# Side chains at a strand edge: a minibinder for a MutT/NUDIX protein

The target is a MutT/NUDIX family protein from Bacillales, or possibly one domain of it. The site is a β-strand with backbone groups available for hydrogen bonding, along with side chains from nearby strands and helices.

Target sequence: MDPVFVGIVEKSTEKGCEMVKDYVKDMRSLIGTRPFIIAGSTILLQNPEGKILFQFRSDTKEWGLPGGAMEPGESFFETAERELHEETGLVALKYLHLGTLSGKDLYFQYPNGDEVYNIIGVFLASNIDGTLKINDAESLRLCYFSYEDLPEKVDERARLILETYRSSL

Starting minibinder, 63 residues: MTREKTQVPADGKVYDVELIRRGRLVEIIIEDESGKVIRSNALAGTPFTPEELVRIVQILTRQ

The two are predicted to dock like this:
């Protein structure tokens, strides 16, 4: 998570869980590169004009959707809320769980050899509260696009989600 | 827990809709005109306006 990452998670005083921010990393230390099933949530956030919020990833130079991996104990909805706020500063007041994607089309292999099968809870979110943290025009970290006028470089996971739920947008 | 029942017009049909709220979480249950449950989904957030319910029913019944 590049320059918009503020993911400081306060340590739990509950029994024994200091690994929340590193759950995926901790599991990799146990299983290596073998296939790992990672649950998470992705948010299609619409403004009143119907445009969808995207975030520009400076590491990949691609536009993606807000979202991320589930932490232990979270529901898909709780993951969606947390990730939206951590990545954008926003709180959506309305959520609709559109569906959950899984299966072979959610397979990814990273350059280091790590294999993942994602399970993604997809949410349509609206009625926004809070202040969007947007970079200046030269550094478009967060931007709304209409579905009919998407930027050229949208990551593959975002493309799959958008195509799957096109009729809901 | 609260339960609300209402009728929602969408796309030329009228659906019977039940909303079951448990705090911030809401289950929406949509029945067709014969009384058959055709959709059940999770929602969350503040109470929904009639206009929001029409939009939600449209989304859920087009899929």
């Amino acid at each position: 998570m590049d320059p918009v990452f503020v993911g400081i998670v306060e340590k739990s005083t509950e029994k024994g869980c200091e690994m929340v921010k590193d759950y995926v990393k901790d599991m990799r230390s146990l299983i290596g590169t073998r296939p790992f099933i990672i649950a998470g949530s992705t948010i299609l956030l619409q403004n009143p004009e119907g445009k969808i919020l995207f975030q520009f990833r400076s590491d990949t130079k691609e536009w993606g959707l807000p979202g991320g991996a589930m932490e232990p104990g979270e529901s898909f909805f709780e993951t969606a809320e947390r990730e939206l706020h951590e990545e954008t500063g926003l709180v959506a007041l309305k959520y609709l769980h559109l569906g959950t994607l899984s299966g072979k089309d959610l397979y990814f292999q990273y350059p280091n050899g790590d294999e993942v099968y994602n399970i993604i809870g997809v949410f349509l979110a609206s009625n926004i509260d809070g202040t969007l943290k947007i970079n200046d025009a030269e550094s478009l970290r967060l931007c709304y696009f209409s579905y009919e006028d998407l930027p050229e470089k949208v990551d593959e996971r975002a493309r799959l989600i958008l195509e799957t739920y096109r009729s809901s947008l | 827990m609260t339960r609300e029942k209402t009728q929602v017009p969408a796309d030329g049909k009228v659906y019977d809709v039940e909303l079951i709220r448990r705090g911030r979480l809401v289950e929406i249950i949509i029945e067709d005109e014969s009384g058959k449950v055709i959709r059940s989904n999770a929602l969350a957030g503040t109470p929904f306006t009639p206009e929001e319910l029409v939009r939600i029913v449209q989304i859920l019944t087009r899929q």

In the starting model, the binder's fourth strand and the following loop pair with the backbone of target Leu93, Tyr95 and His97. The binder's helix covers target Leu96 and forms a salt bridge with target Lys94, while binder Arg24 and Leu25 meet the target helix carrying Phe77 and Glu81.

Every structure here, and every gain or loss, is a computational estimate rather than a measurement. Each variant is built from the running best and compared with it.

## Leu43 to Val and Leu60 to Phe

This variant is a far better predicted binder than the start and becomes the running best. On the binder's fourth strand, Leu43 rested against target Leu96; valine instead meets Phe77 and makes a backbone hydrogen bond with Tyr95. In the helix, Phe60 keeps leucine's contact with target Leu96.

The backbone bond to target His97 also passes from binder Ala42 to Asn41, suggesting that the strand pairing has slipped by one residue. That may be a better fit, though this variant cannot assign it to either substitution.

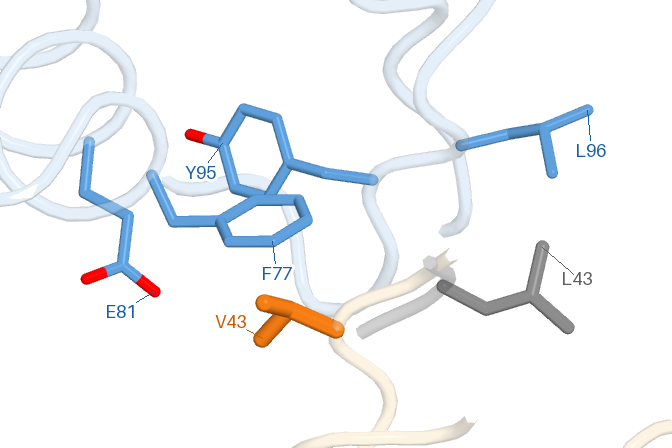
Leu43 to Val, with the old side chain in gray, the new one in orange, and target Phe77, Glu81, Tyr95 and Leu96 in blue. These views use one predicted model apiece and draw its polar contacts as dashes; the text goes by what most predictions agree on, which may be fewer bonds.

## Ser40 to Asn, Val43 to Asn and Phe60 to Leu

Together these substitutions are predicted to be harmful, and they are dropped. Both strand asparagines keep their predecessors' contacts, but Leu60 has no consistent hold on target Leu96. New hydrogen bonds from the binder's helix to target Asn127 and Ser168 do not compensate. Thinner hydrophobic packing and a polar amide beside target Phe77 are both plausible costs.

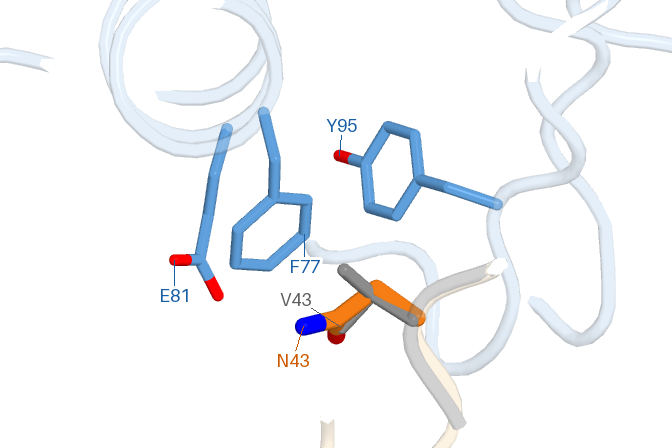
Val43 to Asn beside target Phe77, Glu81 and Tyr95.

## Phe48 to Lys and Arg55 to Tyr

The result is far inferior by the score, so the running best stands. Binder loop residue Phe48 lay against target Lys94, and helix residue Arg55 hydrogen-bonded to target Gln46. The variant cannot be placed reliably, leaving its contacts unknown. One suspect is the exchange of an aromatic ring for a positive charge next to the target's own lysine.

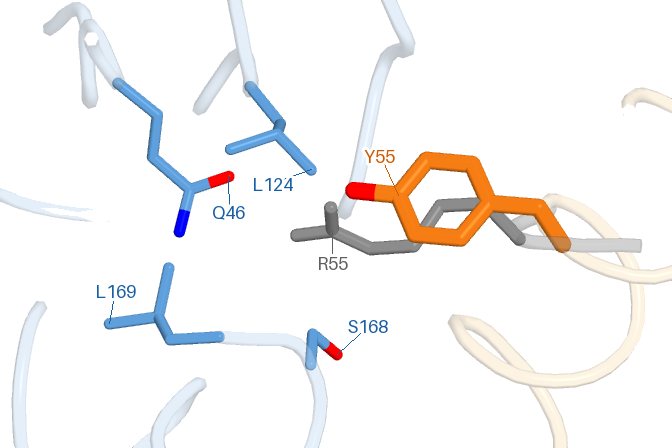
Arg55 to Tyr with target Gln46, Leu124, Ser168 and Leu169.

## Asn41 to His, Ala42 to Ile and Glu52 to Gln

This combination gives a much poorer predicted binder and is set aside. On the strand, His41 keeps the backbone bond to target His97 but loses asparagine's contact with Phe77, while Ile42 touches target Leu96 as alanine did.

In the helix, neutral Gln52 cannot replace glutamate's salt bridge and only grazes target Lys94. Hydrogen bonds from binder Pro47 to Lys94 and from binder Arg55 to Gln46 also disappear. The loosened grip on the lysine may account for part of the decline.

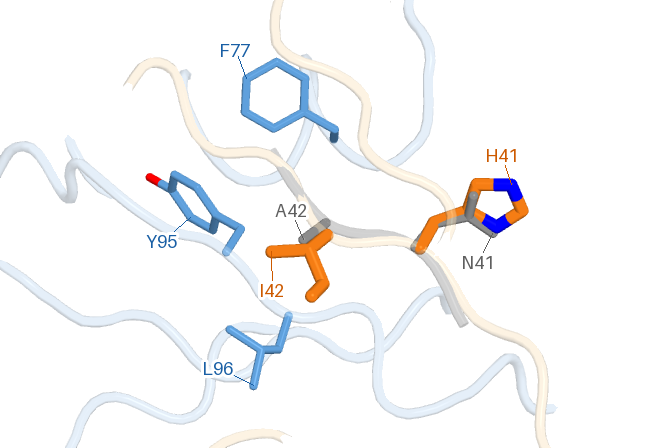
Asn41 to His and Ala42 to Ile near target Phe77, Tyr95 and Leu96.

## Asn41 to Glu, Val43 to Pro and Glu52 to Asp

The prediction is that these changes are very harmful, and none is kept. Binder Asn41 and Val43 supplied backbone bonds to target His97 and Tyr95, and Glu52 paired with target Lys94. No dependable complex emerges afterward. Proline lacks an amide hydrogen and generally suits paired strands poorly, while aspartate offers glutamate's charge with less reach, so either could contribute.

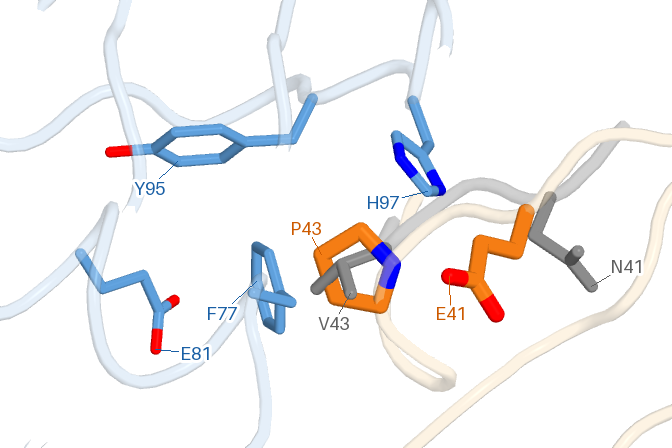
Asn41 to Glu and Val43 to Pro with target Phe77, Glu81, Tyr95 and His97.

## Phe48 to Val, Arg55 to Ala and Ile59 to Val

By the score this variant is far inferior, leaving the running best unchanged. All three binder side chains shrink: Phe48 had covered target Lys94, Arg55 had reached Gln46, and Ile59 had sat against Leu96 and Ser168. The new binding geometry is uncertain, but trimming the loop and helix together may leave too little surface against the target.

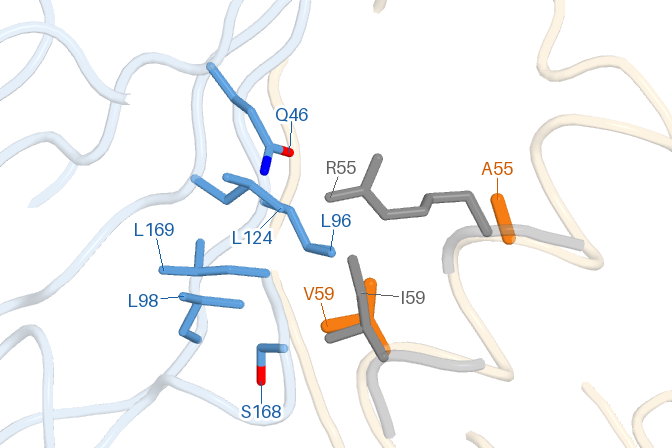
Ile59 to Val and Arg55 to Ala among target residues including Gln46, Leu96 and Ser168.

## Asn41 to Gln

This single substitution is predicted to be helpful and joins the running best. Like asparagine, Gln41 lies against target Phe77 and bonds through its backbone to His97. The extra methylene might let it settle more comfortably on the ring, but the contacts are the same and do not explain the gain.

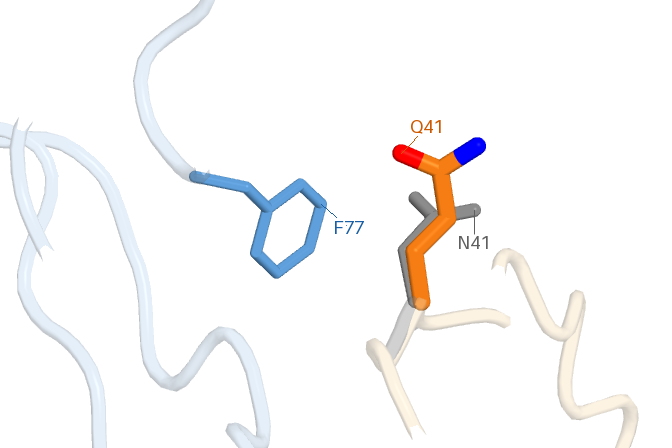
Asn41 to Gln next to target Phe77.

## Val43 to Leu

Restoring the original leucine makes a far poorer predicted binder, so valine stays. Val43 touched target Phe77 and paired with Tyr95; with leucine, the binder has no trustworthy placement. Valine's compact, β-branched shape favors strands and may fit better in this particular setting, which includes binder Gln41 and Phe60.

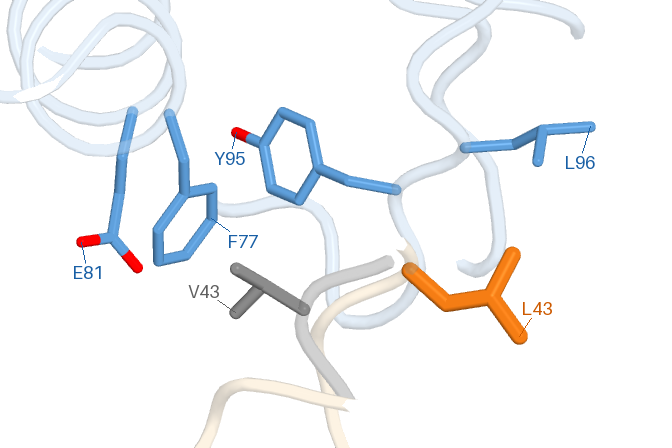
Val43 to Leu with target Phe77, Glu81, Tyr95 and Leu96.

## Arg24 to His and Phe60 to Tyr

The pair is predicted to be strongly harmful and is discarded. Loop residue Arg24 formed a salt bridge with target Glu81, whereas the shorter, mostly neutral histidine finds no lasting partner. Tyr60 trades phenylalanine's packing against target Leu96 for a hydrogen bond to the His97 backbone. One new polar bond seems a poor return for a charge pair and a hydrophobic contact.

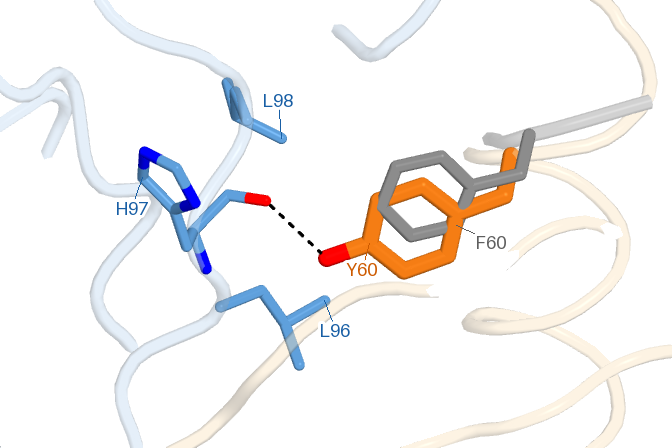
Phe60 to Tyr alongside target Leu96, His97 and Leu98.

## Leu25 to Val and Ala42 to Ile

This variant is much inferior by the score and goes no further. Leu25, on the binder's third strand, contacted target Phe77, and Ala42 fitted against target Leu96. The altered complex is too uncertain to read. Valine may fall short of the ring, or isoleucine may crowd the paired strands.

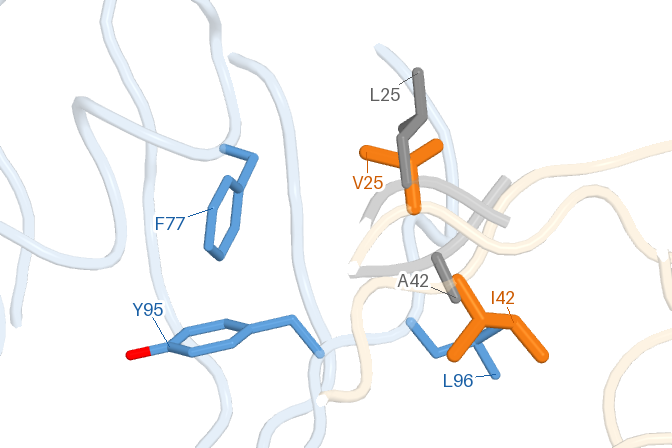
Ala42 to Ile and Leu25 to Val near target Phe77, Tyr95 and Leu96.

## Ile28 to Val and Val43 to Phe

A far poorer predicted binder results, and the running best holds. On the third strand, Val28 loses isoleucine's faint contact with target Leu96. Phe43 leans on target Tyr95 and Leu96, giving up valine's Phe77 contact and its backbone bond to Tyr95. Binder Gln41 and Ala42 lose their packing too, which suggests that the large ring displaces the strand.

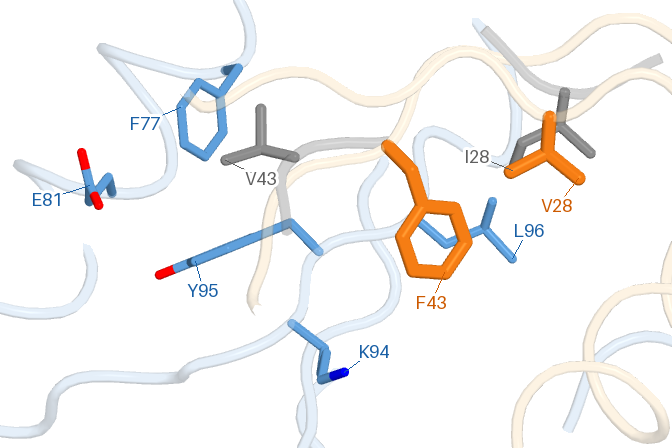
Val43 to Phe and Ile28 to Val with target residues including Phe77, Tyr95 and Leu96.

## Arg55 to Met

Methionine here is predicted to be harmful, so arginine remains. In the running best, Arg55 only brushes target Gln46 and Ser168. Met55 makes no persistent contact, although binder Phe60 picks up target Leu98. A charged side chain may suit these polar neighbors better, but such light contacts offer little evidence.

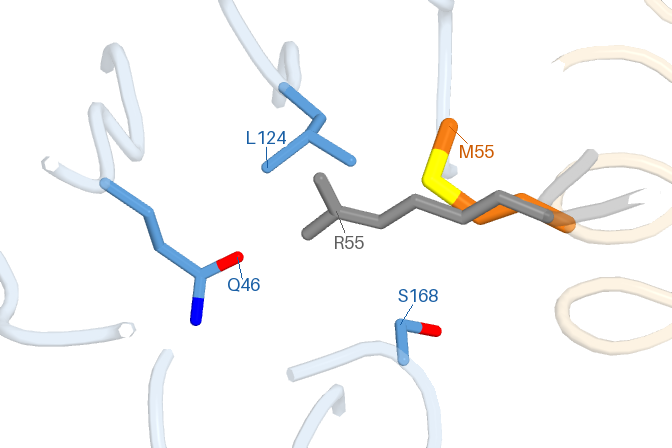
Arg55 to Met beside target Gln46, Leu124 and Ser168.

## Val43 to Leu, Gly45 to Pro and Phe60 to Leu

This variant is superior by the score, and all three substitutions enter the running best. Leu43 keeps valine's backbone bond and Phe77 contact while adding packing against target Glu81 and Tyr95. In the loop, Pro45 rests on target Leu93, which glycine scarcely reached. Leu60 still covers target Leu96, and binder Gln63 gains hydrogen bonds to target Ser168 and the Leu98 backbone.

Leu43 alone was predicted to be very harmful, so its surroundings evidently matter. Proline may stiffen the loop, or the smaller residue at 60 may make room; their contributions cannot be separated.

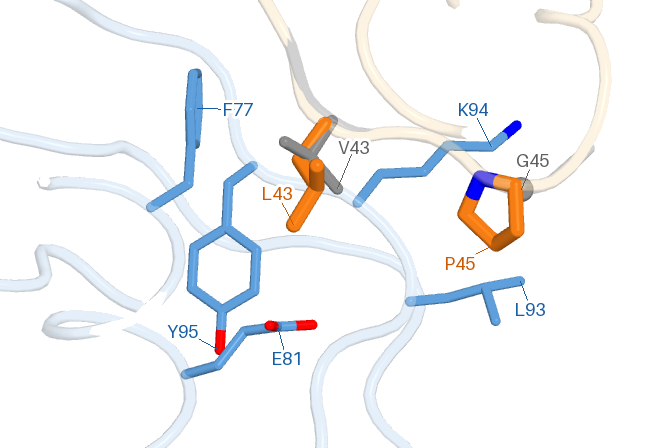
Val43 to Leu and Gly45 to Pro with target Phe77, Glu81, Leu93, Lys94 and Tyr95.

## Ile28 to Val, Gln41 to Val and Arg55 to Val

The three valines yield a much poorer predicted binder and are not retained. Binder Ile28 and Arg55 had only marginal contacts, whereas Gln41 engaged target Phe77 and His97. Losing glutamine is a natural suspect, but without a credible new arrangement, effects on the binder's own fold are also possible.

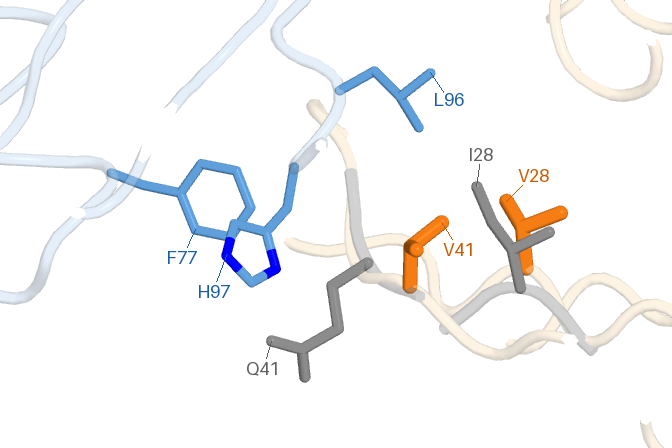
Gln41 to Val and Ile28 to Val, overlaid on the earlier design's pose, with target Phe77, Leu96 and His97.

## Ala42 to Gln and Gln63 to Val

These substitutions are predicted to be highly harmful, and neither is adopted. Ala42 sat against target Leu96, and the terminal Gln63 bonded to target Leu98 and Ser168. Where the variant would sit is unclear. It brings a longer, polar group to a hydrophobic contact and removes a hydrogen-bonding side chain, either of which could be costly.

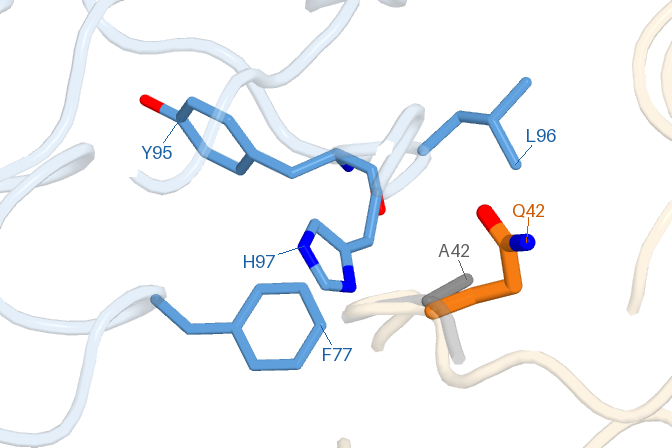
Ala42 to Gln near target Phe77, Tyr95, Leu96 and His97.

## Leu43 to Phe

With phenylalanine the design is far inferior by the score, so leucine is kept. Leu43 nestled among target Phe77, Glu81 and Tyr95, but the variant has no well-defined position on the target. A rigid ring is probably too bulky here, consistent with the disturbed pairing in the earlier Phe43 variant.

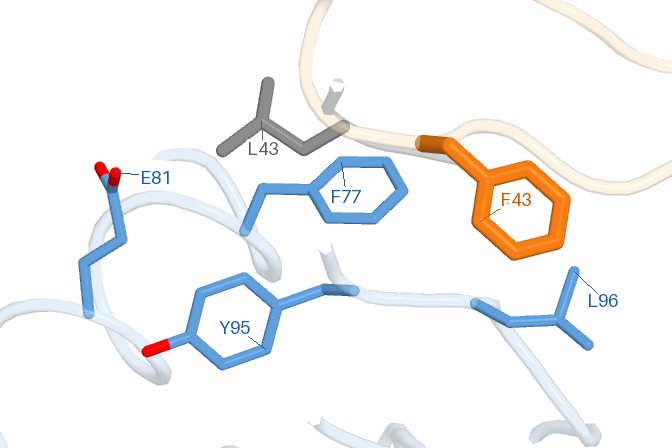
Leu43 to Phe, superimposed on the earlier design's pose, with target Phe77, Glu81, Tyr95 and Leu96.

## The final design

The overall best is the variant made by Val43 to Leu, Gly45 to Pro and Phe60 to Leu, a far better predicted binder than the start, with a confidently modelled interface. Since positions 43 and 60 have returned to leucine, its only net substitutions are Asn41 to Gln and Gly45 to Pro.

Final sequence: MTREKTQVPADGKVYDVELIRRGRLVEIIIEDESGKVIRSQALAPTPFTPEELVRIVQILTRQ

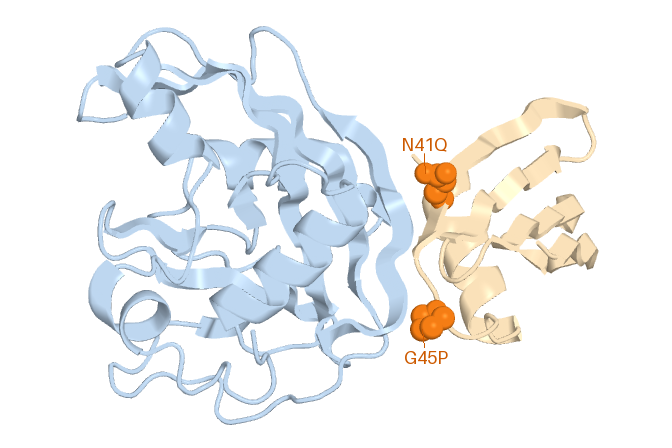
The final complex, with the target in pale blue, the binder in pale orange, and side chains that differ from the start as orange spheres.

## What this target wants from a binder

The predictions favor a strand whose positions 41 and 43 pair with the backbone of target His97 and Tyr95. Glutamine is preferred to asparagine at binder position 41, and both are accompanied by a small alanine at 42 in the leading designs. Position 43 suits an aliphatic side chain: valine alongside Gly45 and Phe60, or leucine alongside Pro45 and Leu60.

Around that strand, the favored design sets binder Leu25 against target Phe77, Pro45 against target Leu93, and the helix's Ile56, Ile59 and Leu60 over target Leu96. Binder Phe48 and Glu52 hold target Lys94 through packing and charge. Binder Arg24 pairs with target Glu81, Gln63 adds hydrogen bonds, and arginine is preferred to methionine at 55.

The predictions argue most directly against phenylalanine at 43. Proline within the strand, larger residues at 42, a positive charge at 48 and lost salt bridges also look unfavorable, although each appears only in combination with other substitutions.